Q: The target is GfV-B65-ORF1, from Ichnoviriform: MIICLSLFFRSSIATMSGHLGGSEWVDKLVADIIACDNELQAYTQLEKIGTDEKIKMATIRAKKEMLIVELRRAVRFWSVVPAYIKDIILSSTM
The starting minibinder is: DPRAIYRSLSPYARRLLRILVRQILPTLGSPEEVDRFLRLLRREVAREVRRARREGASEEERREIAEQVKIVELLEYVFEKLRNQ

Computed backbone of the complex, before any changes:
Amino acid sequence: MIICLSLFFRSSIATMSGHLGGSEWVDKLVADIIACDNELQAYTQLEKIGTDEKIKMATIRAKKEMLIVELRRAVRFWSVVPAYIKDIILSSTM
Amino acid sequence: DPRAIYRSLSPYARRLLRILVRQILPTLGSPEEVDRFLRLLRREVAREVRRARREGASEEERREIAEQVKIVELLEYVFEKLRNQ
């Protein structure tokens, strides 16, 4: 099992924003959030969840929360925020 | 001094630390599982430090690695204190 904090830092989340247009960056953030949800859903289908699976799930949940922070920042000045983006931002439970 | 370490973190790294603490507690149910998580994190951060020393790193990469080291140190402190209560 490999866990790397560098995946959470700007070189993996925020550094790409300098090279993407506003809507392209938002699209990437949304896609990455959906991928986190899909990974988490796969873990809930397992009969047994061991320590390694729990560690991975905690890591994915943390990544999703950081992506939502970035998504909220990316759309903060939009005059109209599409409903599906609002729903994603509001899905943050913590 | 954990307070000084925390104050030296960027706002982004402080948010990440708080999120990690919040996600570890409800997901990992035992001190043994938390200890395994912290050992894996320390190992990966140490690997990043060695890579950066061996291959060189940009100023931005060095700052990010330094923040990762601080986050692991603070996590270890927090969970050590929780275990001793």
């Amino acid at each position: 099992m490999i866990i790397c904090l560098s995946l959470f830092f700007r070189s993996s989340i925020a550094t790409m924003s300098g090279h993407l247009g506003g809507s392209e960056w938002v699209d990437k953030l949304v896609a990455d959030i959906i991928a986190c949800d899909n990974e988490l859903q796969a873990y809930t289908q397992l009969e047994k969840i061991g320590t390694d699976e729990k560690i991975k799930m905690a890591t994915i949940r943390a990544k999703k929360e950081m992506l939502i922070v970035e998504l909220r920042r990316a759309v903060r000045f939009w005059s109209v925020v599409p409903a599906y983006i609002k729903d994603i931002i509001l899905s943050s439970t913590m | 001094d954990p307070r000084a370490i925390y104050r030296s973190l960027s706002p982004y790294a402080r948010r990440l630390l708080r999120i990690l603490v919040r996600q570890i507690l409800p997901t990992l149910g035992s001190p043994e599982e938390v200890d395994r998580f912290l050992r894996l994190l320390r190992r990966e951060v140490a690997r990043e430090v060695r890579r950066a020393r061996r291959e060189g790193a940009s100023e931005e990469e060095r700052r990010e690695i330094a923040e990762q080291v601080k986050i692991v140190e603070l996590l270890e402190y927090v969970f050590e204190k929780l275990r001793n209560q």

A: Every structure and binding outcome here is a prediction, with no measurement behind it.

Q: Does changing the binder's I to V at position 19 and Q to N at position 23 leave less affinity than the starting reference has?

A: No, it is predicted to hold more, and this design becomes the reference. Both shorter side chains, on binder helix 2, keep their main partners: V19 lies against target A62, E65 and M66, and N23 hydrogen bonds to target E65. Binder Y12 also reaches target I13, and binder T27 reaches target M57. The helix may sit more snugly, but neither substitution can be credited alone.

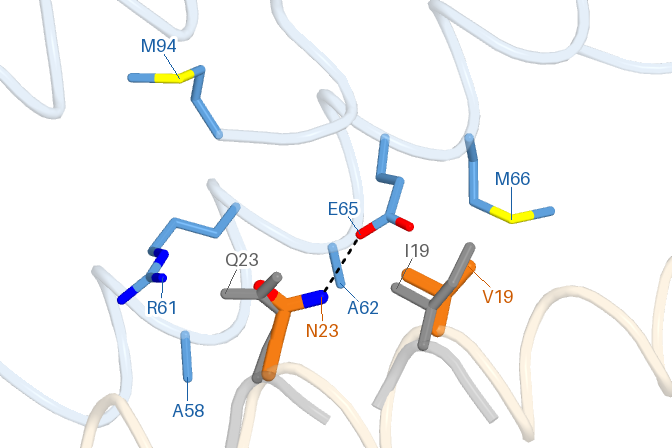
Q to N at position 23 and I to V at position 19 beside target R61, A62, E65 and M66, with old side chains gray, new ones orange and target residues blue. Here and below, any dashes link polar atoms that lie close in one sampled model; only those that persist from model to model count as bonds in the text.

Q: Does binding get worse or better with E to D at position 33 and E to R at position 64?

A: Worse, the prediction says. On helix 3, D33 keeps the hydrogen bond to target T51 and the salt bridge to target K54. On helix 4, R64 still touches target F9. These unchanged contacts leave the drop unexplained.

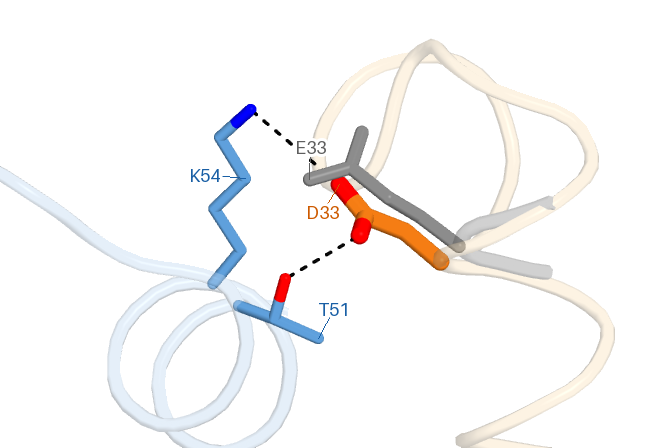
E to D at position 33, with target T51 and K54.

Q: Do V to I at position 19 and Q to E at position 68 bring stronger binding?

A: No, predicted binding weakens. I19 meets the same residues as valine, while E68 stays against target L5, S6 and F9 and adds a hydrogen bond to the S6 backbone. Binder Y12 loses target I13. Placing a charge among hydrophobic residues may cost more than the bond returns.

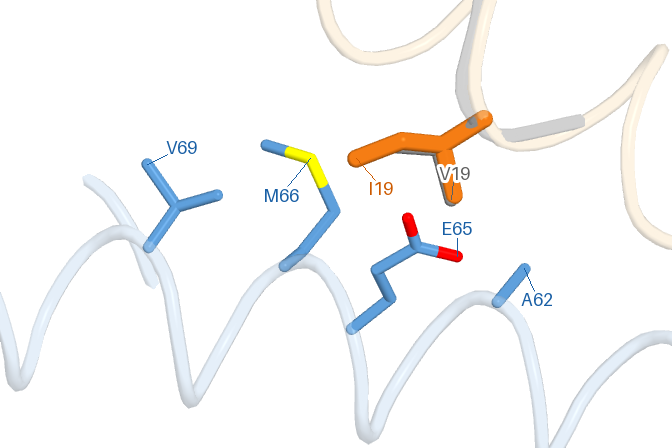
V to I at position 19, with target A62, E65, M66 and V69.

Q: Do R to L at position 22 and Q to L at position 68 strengthen the binder's hold?

A: No, the modelled hold gets weaker. L22 trades a salt bridge to target E65 for contact with target M94, and binder N23 loses its bond to E65 too. L68 keeps target L5 and F9 but leaves S6. Stripping E65 of polar partners is a plausible cause.

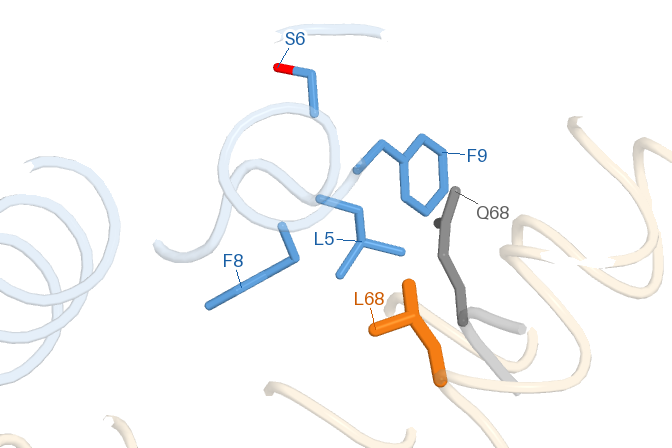
Q to L at position 68, with target L5, S6, F8 and F9.

Q: Evaluate the effect of T to L at position 27 and R to N at position 36.

A: Predicted affinity falls sharply. Leucine cannot make threonine's hydrogen bond to target R61, and it leaves target M57 and A58 as well. N36, shorter and neutral, gives up the salt bridge to target D52 and all steady contact. Both losses probably matter.

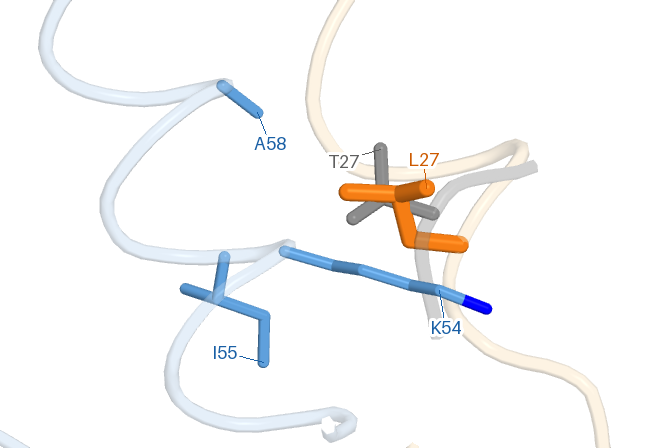
T to L at position 27, with target K54, I55 and A58 and the old binder laid onto the new pose.

Q: Do P to R at position 26 and E to D at position 64 sacrifice binding strength?

A: No, computed strength improves, and this design becomes the reference. The contacts do not say why: D64 touches target F9 as glutamate did, and R26 sits near the like charge of target R61, where proline had no steady contact. Removing proline might steady helix 2, but that is an inference.

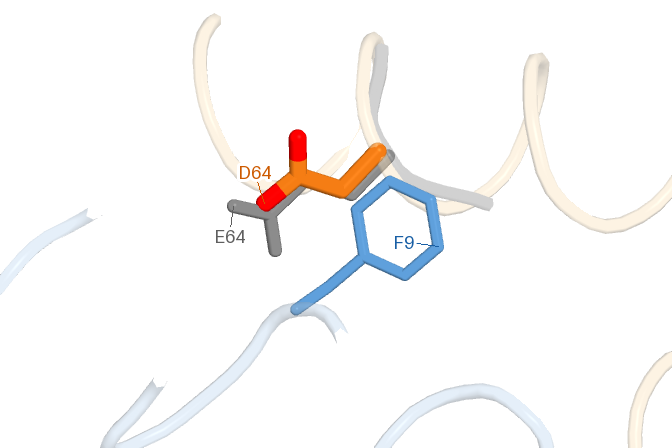
E to D at position 64, with target F9.

Q: With L to Y at position 16 and D to Y at position 64, does the binder retain less affinity?

A: Yes, it is expected to retain less. Binder L16 touches target F8, F9 and M66, whereas Y16 keeps only M66. Y64 leaves target F9 to hydrogen bond with the target's L5 backbone, and binder Y12 loses its bond to the F8 backbone. The added bulk may disturb the fit around these target rings.

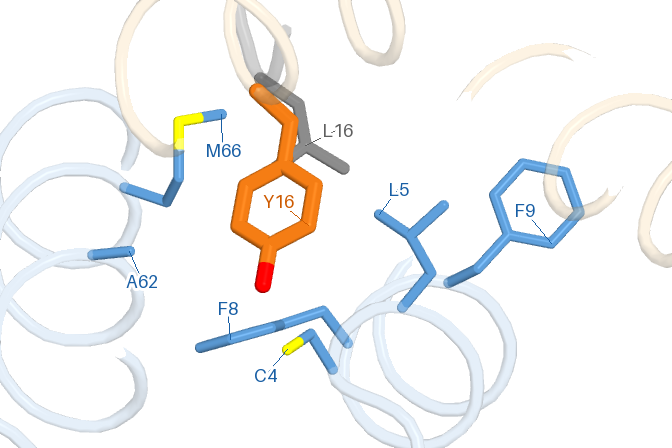
L to Y at position 16, with target L5, F8, F9 and M66.

Q: Is binding worse or better with L to V at position 20 and L to I at position 40?

A: Most likely neither, by the prediction. Position 20 only grazes the target either way, and position 40 exchanges target I55 for I3, one hydrophobic neighbour for another. The reference stays.

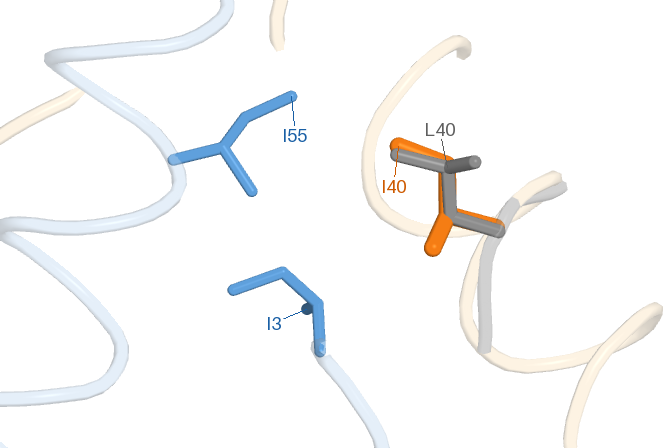
L to I at position 40, with target I3 and I55.

Q: Do L to V at position 16 and L to T at position 40 bring stronger binding?

A: No, predicted binding roughly matches the reference. V16 keeps target F8 and M66 but loses F9, which binder Y12 and A13 now touch, perhaps compensating. T40 moves from target I55 to I3.

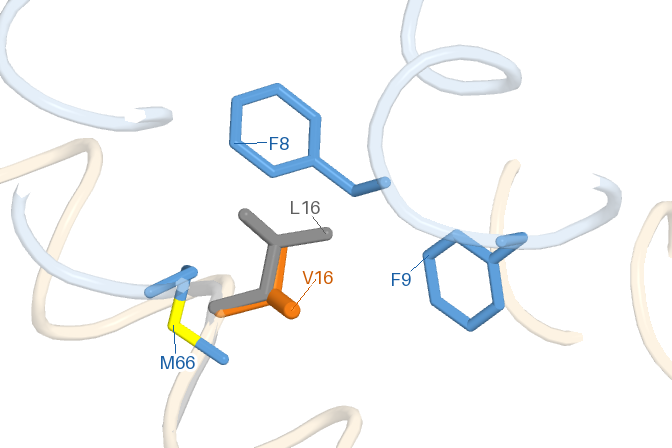
L to V at position 16, with target F8, F9 and M66.

Q: Do N to I at position 23 and R to N at position 36 strengthen the hold?

A: No, it weakens in the model. I23 adds contact with target A58 but cannot hydrogen bond to target E65. N36 again forfeits the salt bridge to target D52 and only brushes T51 and I55. Extra hydrophobic contact apparently cannot replace these polar links.

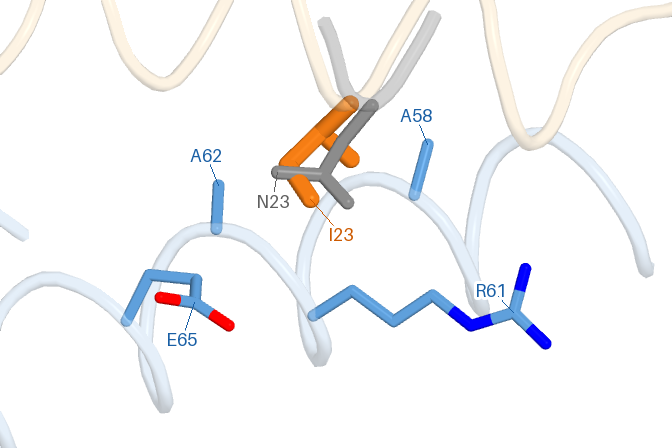
N to I at position 23, with target A58, R61, A62 and E65.

Q: Evaluate R to Y at position 15 and E to Q at position 44.

A: Computed affinity decreases greatly, and the binder shifts on the target. Y15 leaves target M66 and V69 for R72 and a hydrogen bond to S92, while Q44 moves from target C4 to L5. Binder Y12 loses its bond to the target's F8 backbone. The new contacts seem a poor exchange.

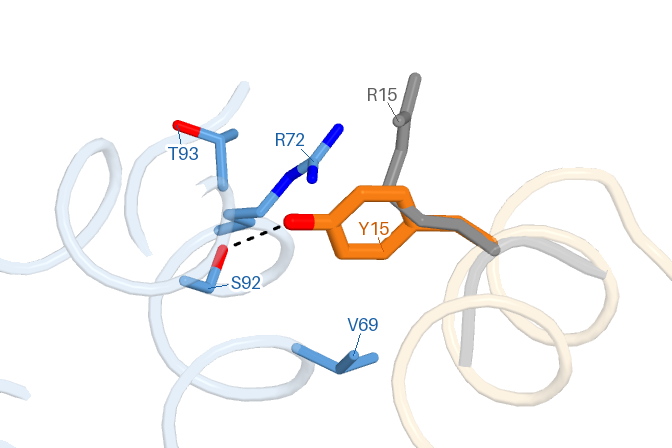
R to Y at position 15, with target V69, R72 and S92 and the old binder laid onto the new pose.

Q: Do Y to I at position 12 and L to Y at position 16 sacrifice strength?

A: Yes, predicted strength drops. I12 still touches target M66 but lacks a hydroxyl to bond with the target's F8 backbone. Y16 this time keeps leucine's partners and adds target L5. Both designs with Y16 lose the F8 bond, which makes that loss a likely contributor.

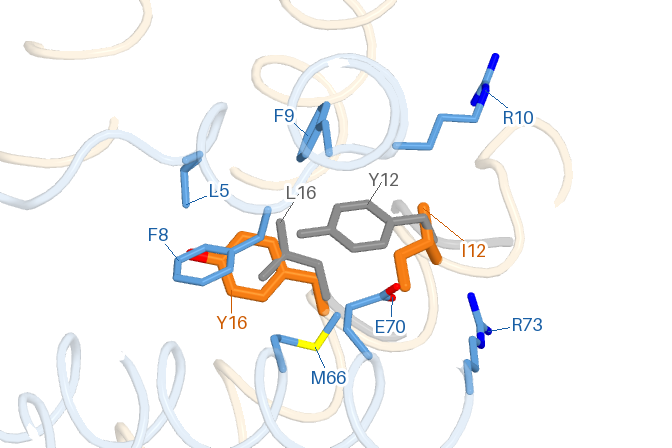
L to Y at position 16 and Y to I at position 12, with target L5, F8, F9 and M66.

Q: Do V to A at position 19 and N to Q at position 23 leave less affinity?

A: No, modelled affinity is about the same. A19 loses target A62 and M66, but binder L20 now meets A62. Q23 keeps the hydrogen bond to target E65 and reaches A58, so neighbours may cover for the smaller residue.

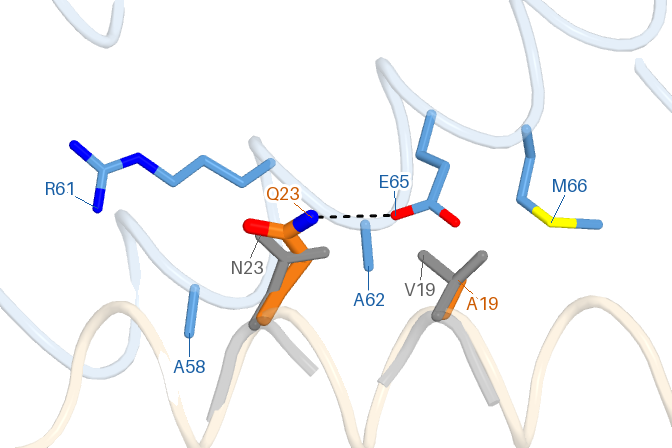
N to Q at position 23 and V to A at position 19, with target A58, R61, A62, E65 and M66.

Q: Is binding worse or better with F to L at position 37 and I to V at position 71?

A: Neither is expected. L37 loses target I3 but keeps I55, and V71 loses target F9 but keeps L5. Both remain hydrophobic, which seems sufficient.

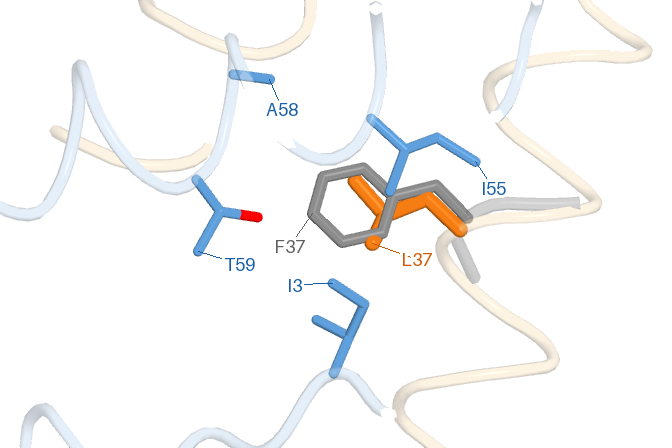
F to L at position 37, with target I3 and I55.

Q: Do R to Y at position 51 and D to F at position 64 bring stronger binding?

A: No, computed binding stays level. Binder position 51 makes no steady contact either way, and F64 touches target F9 as aspartate does. An acid there appears dispensable.

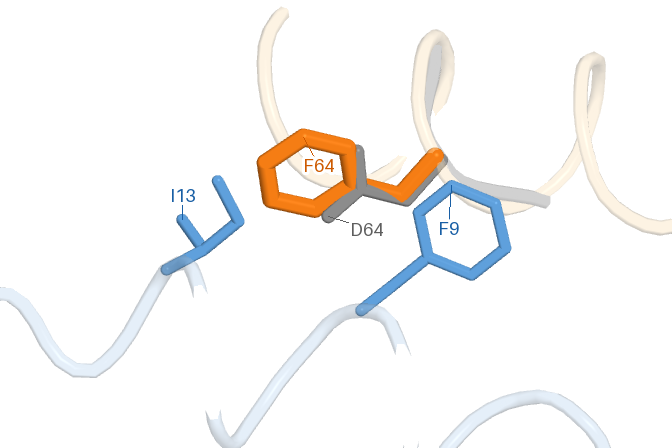
D to F at position 64, with target F9 and I13.

Q: Do E to R at position 33 and F to P at position 37 strengthen the hold?

A: No, the predicted hold is much weaker. R33 replaces the salt bridge to target K54 with a like charge beside it. P37 loses target I3 and may distort helix 3, where binder R36 comes away from target T51 and I55. Either substitution could be costly.

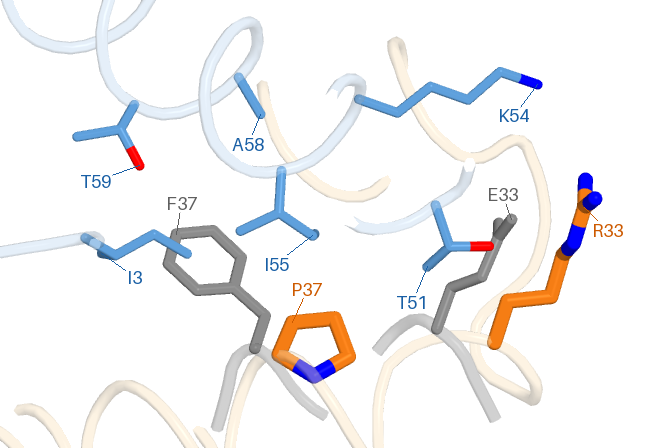
F to P at position 37 and E to R at position 33, with target I3, T51, K54 and I55.

Q: Evaluate N to H at position 23 and E to D at position 33.

A: There is no discernible effect on predicted affinity. H23 preserves the hydrogen bond to target E65, and D33 the salt bridge to target K54. This hints that R64 caused the earlier drop with D33, although the reference differs.

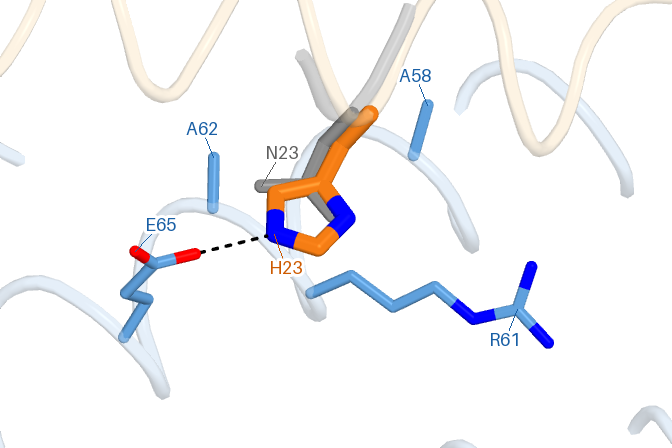
N to H at position 23, with target R61, A62 and E65.

Q: Do F to Y at position 37 and L to F at position 40 sacrifice strength?

A: No, modelled strength is preserved. Both rings lie against target I3 and I55, and Y37 adds a hydrogen bond to target T59. This patch seems to accept bulk without rewarding it.

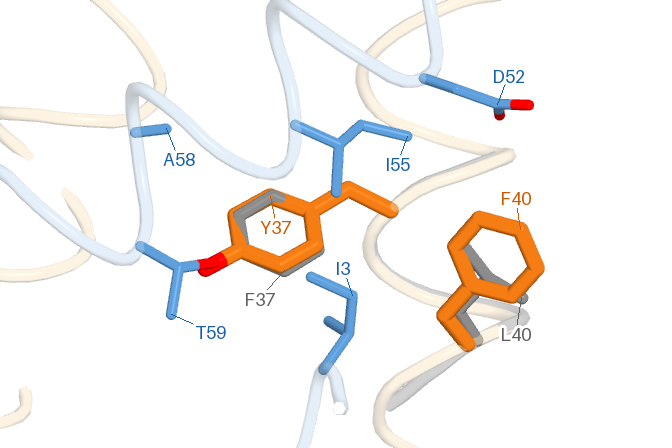
F to Y at position 37 and L to F at position 40, with target I3, I55 and T59.

Q: Do Y to E at position 12 and V to Y at position 19 leave less affinity?

A: Yes, far less is predicted, and the binder moves. E12 abandons the target's F8 backbone and M66 for a salt bridge to R73. Y19 leaves target A62 and M66, touching E65 and T93 instead. The ring may be too large for valine's place.

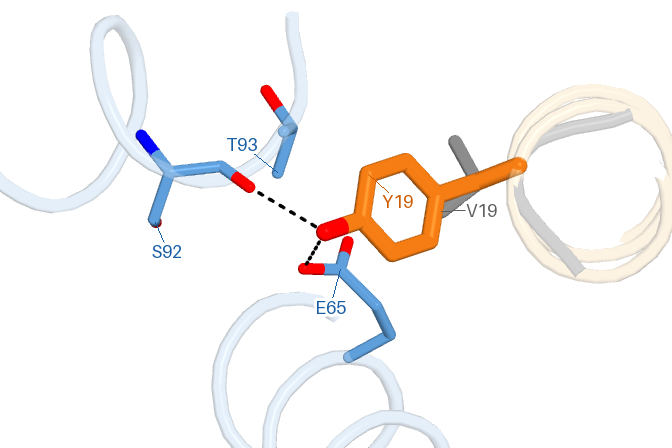
V to Y at position 19, with target E65, S92 and T93 and the old binder laid onto the new pose.

Q: Which design is best overall?

A: The one carrying I to V at position 19, Q to N at 23, P to R at 26 and E to D at 64. It is predicted to bind far better than the start, with a confidently modelled interface.

Its sequence is: DPRAIYRSLSPYARRLLRVLVRNILRTLGSPEEVDRFLRLLRREVAREVRRARREGASEEERRDIAEQVKIVELLEYVFEKLRNQ

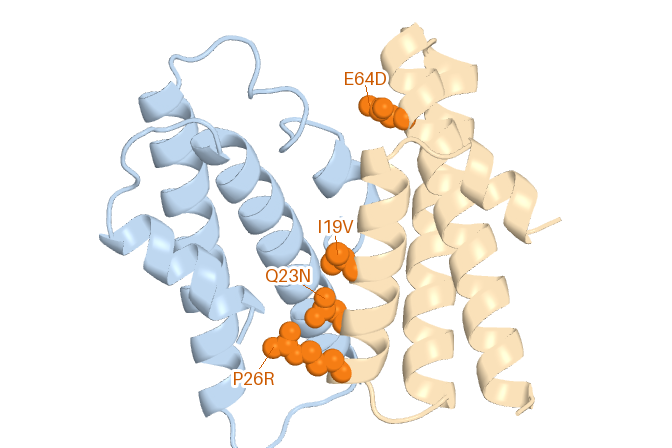
The final complex, with the target pale blue, the binder pale orange and the side chains that differ from the start as orange spheres.

Q: What does this target want from a binder?

A: The substitutions come in pairs, so single positions are judged by inference. On binder helix 2, the predictions favor Y12 bonded to the target's F8 backbone, R15 against target M66, and modest aliphatic side chains at 16 and 19. They favor R22 and a hydrogen bond donor at 23 facing target E65, with T27 bonded to target R61.

On helix 3, they favor an acid at 33 for target K54, R36 for target D52, and a hydrophobic or aromatic residue at 37 against target I55, while position 40 is permissive. On helix 4, they favor Q68 and an aliphatic residue at 71 near target L5 and F9.

They argue against tyrosine at 15, 16 or 19, a positive charge at 33, proline at 37, and trading the polar links for hydrophobic contact.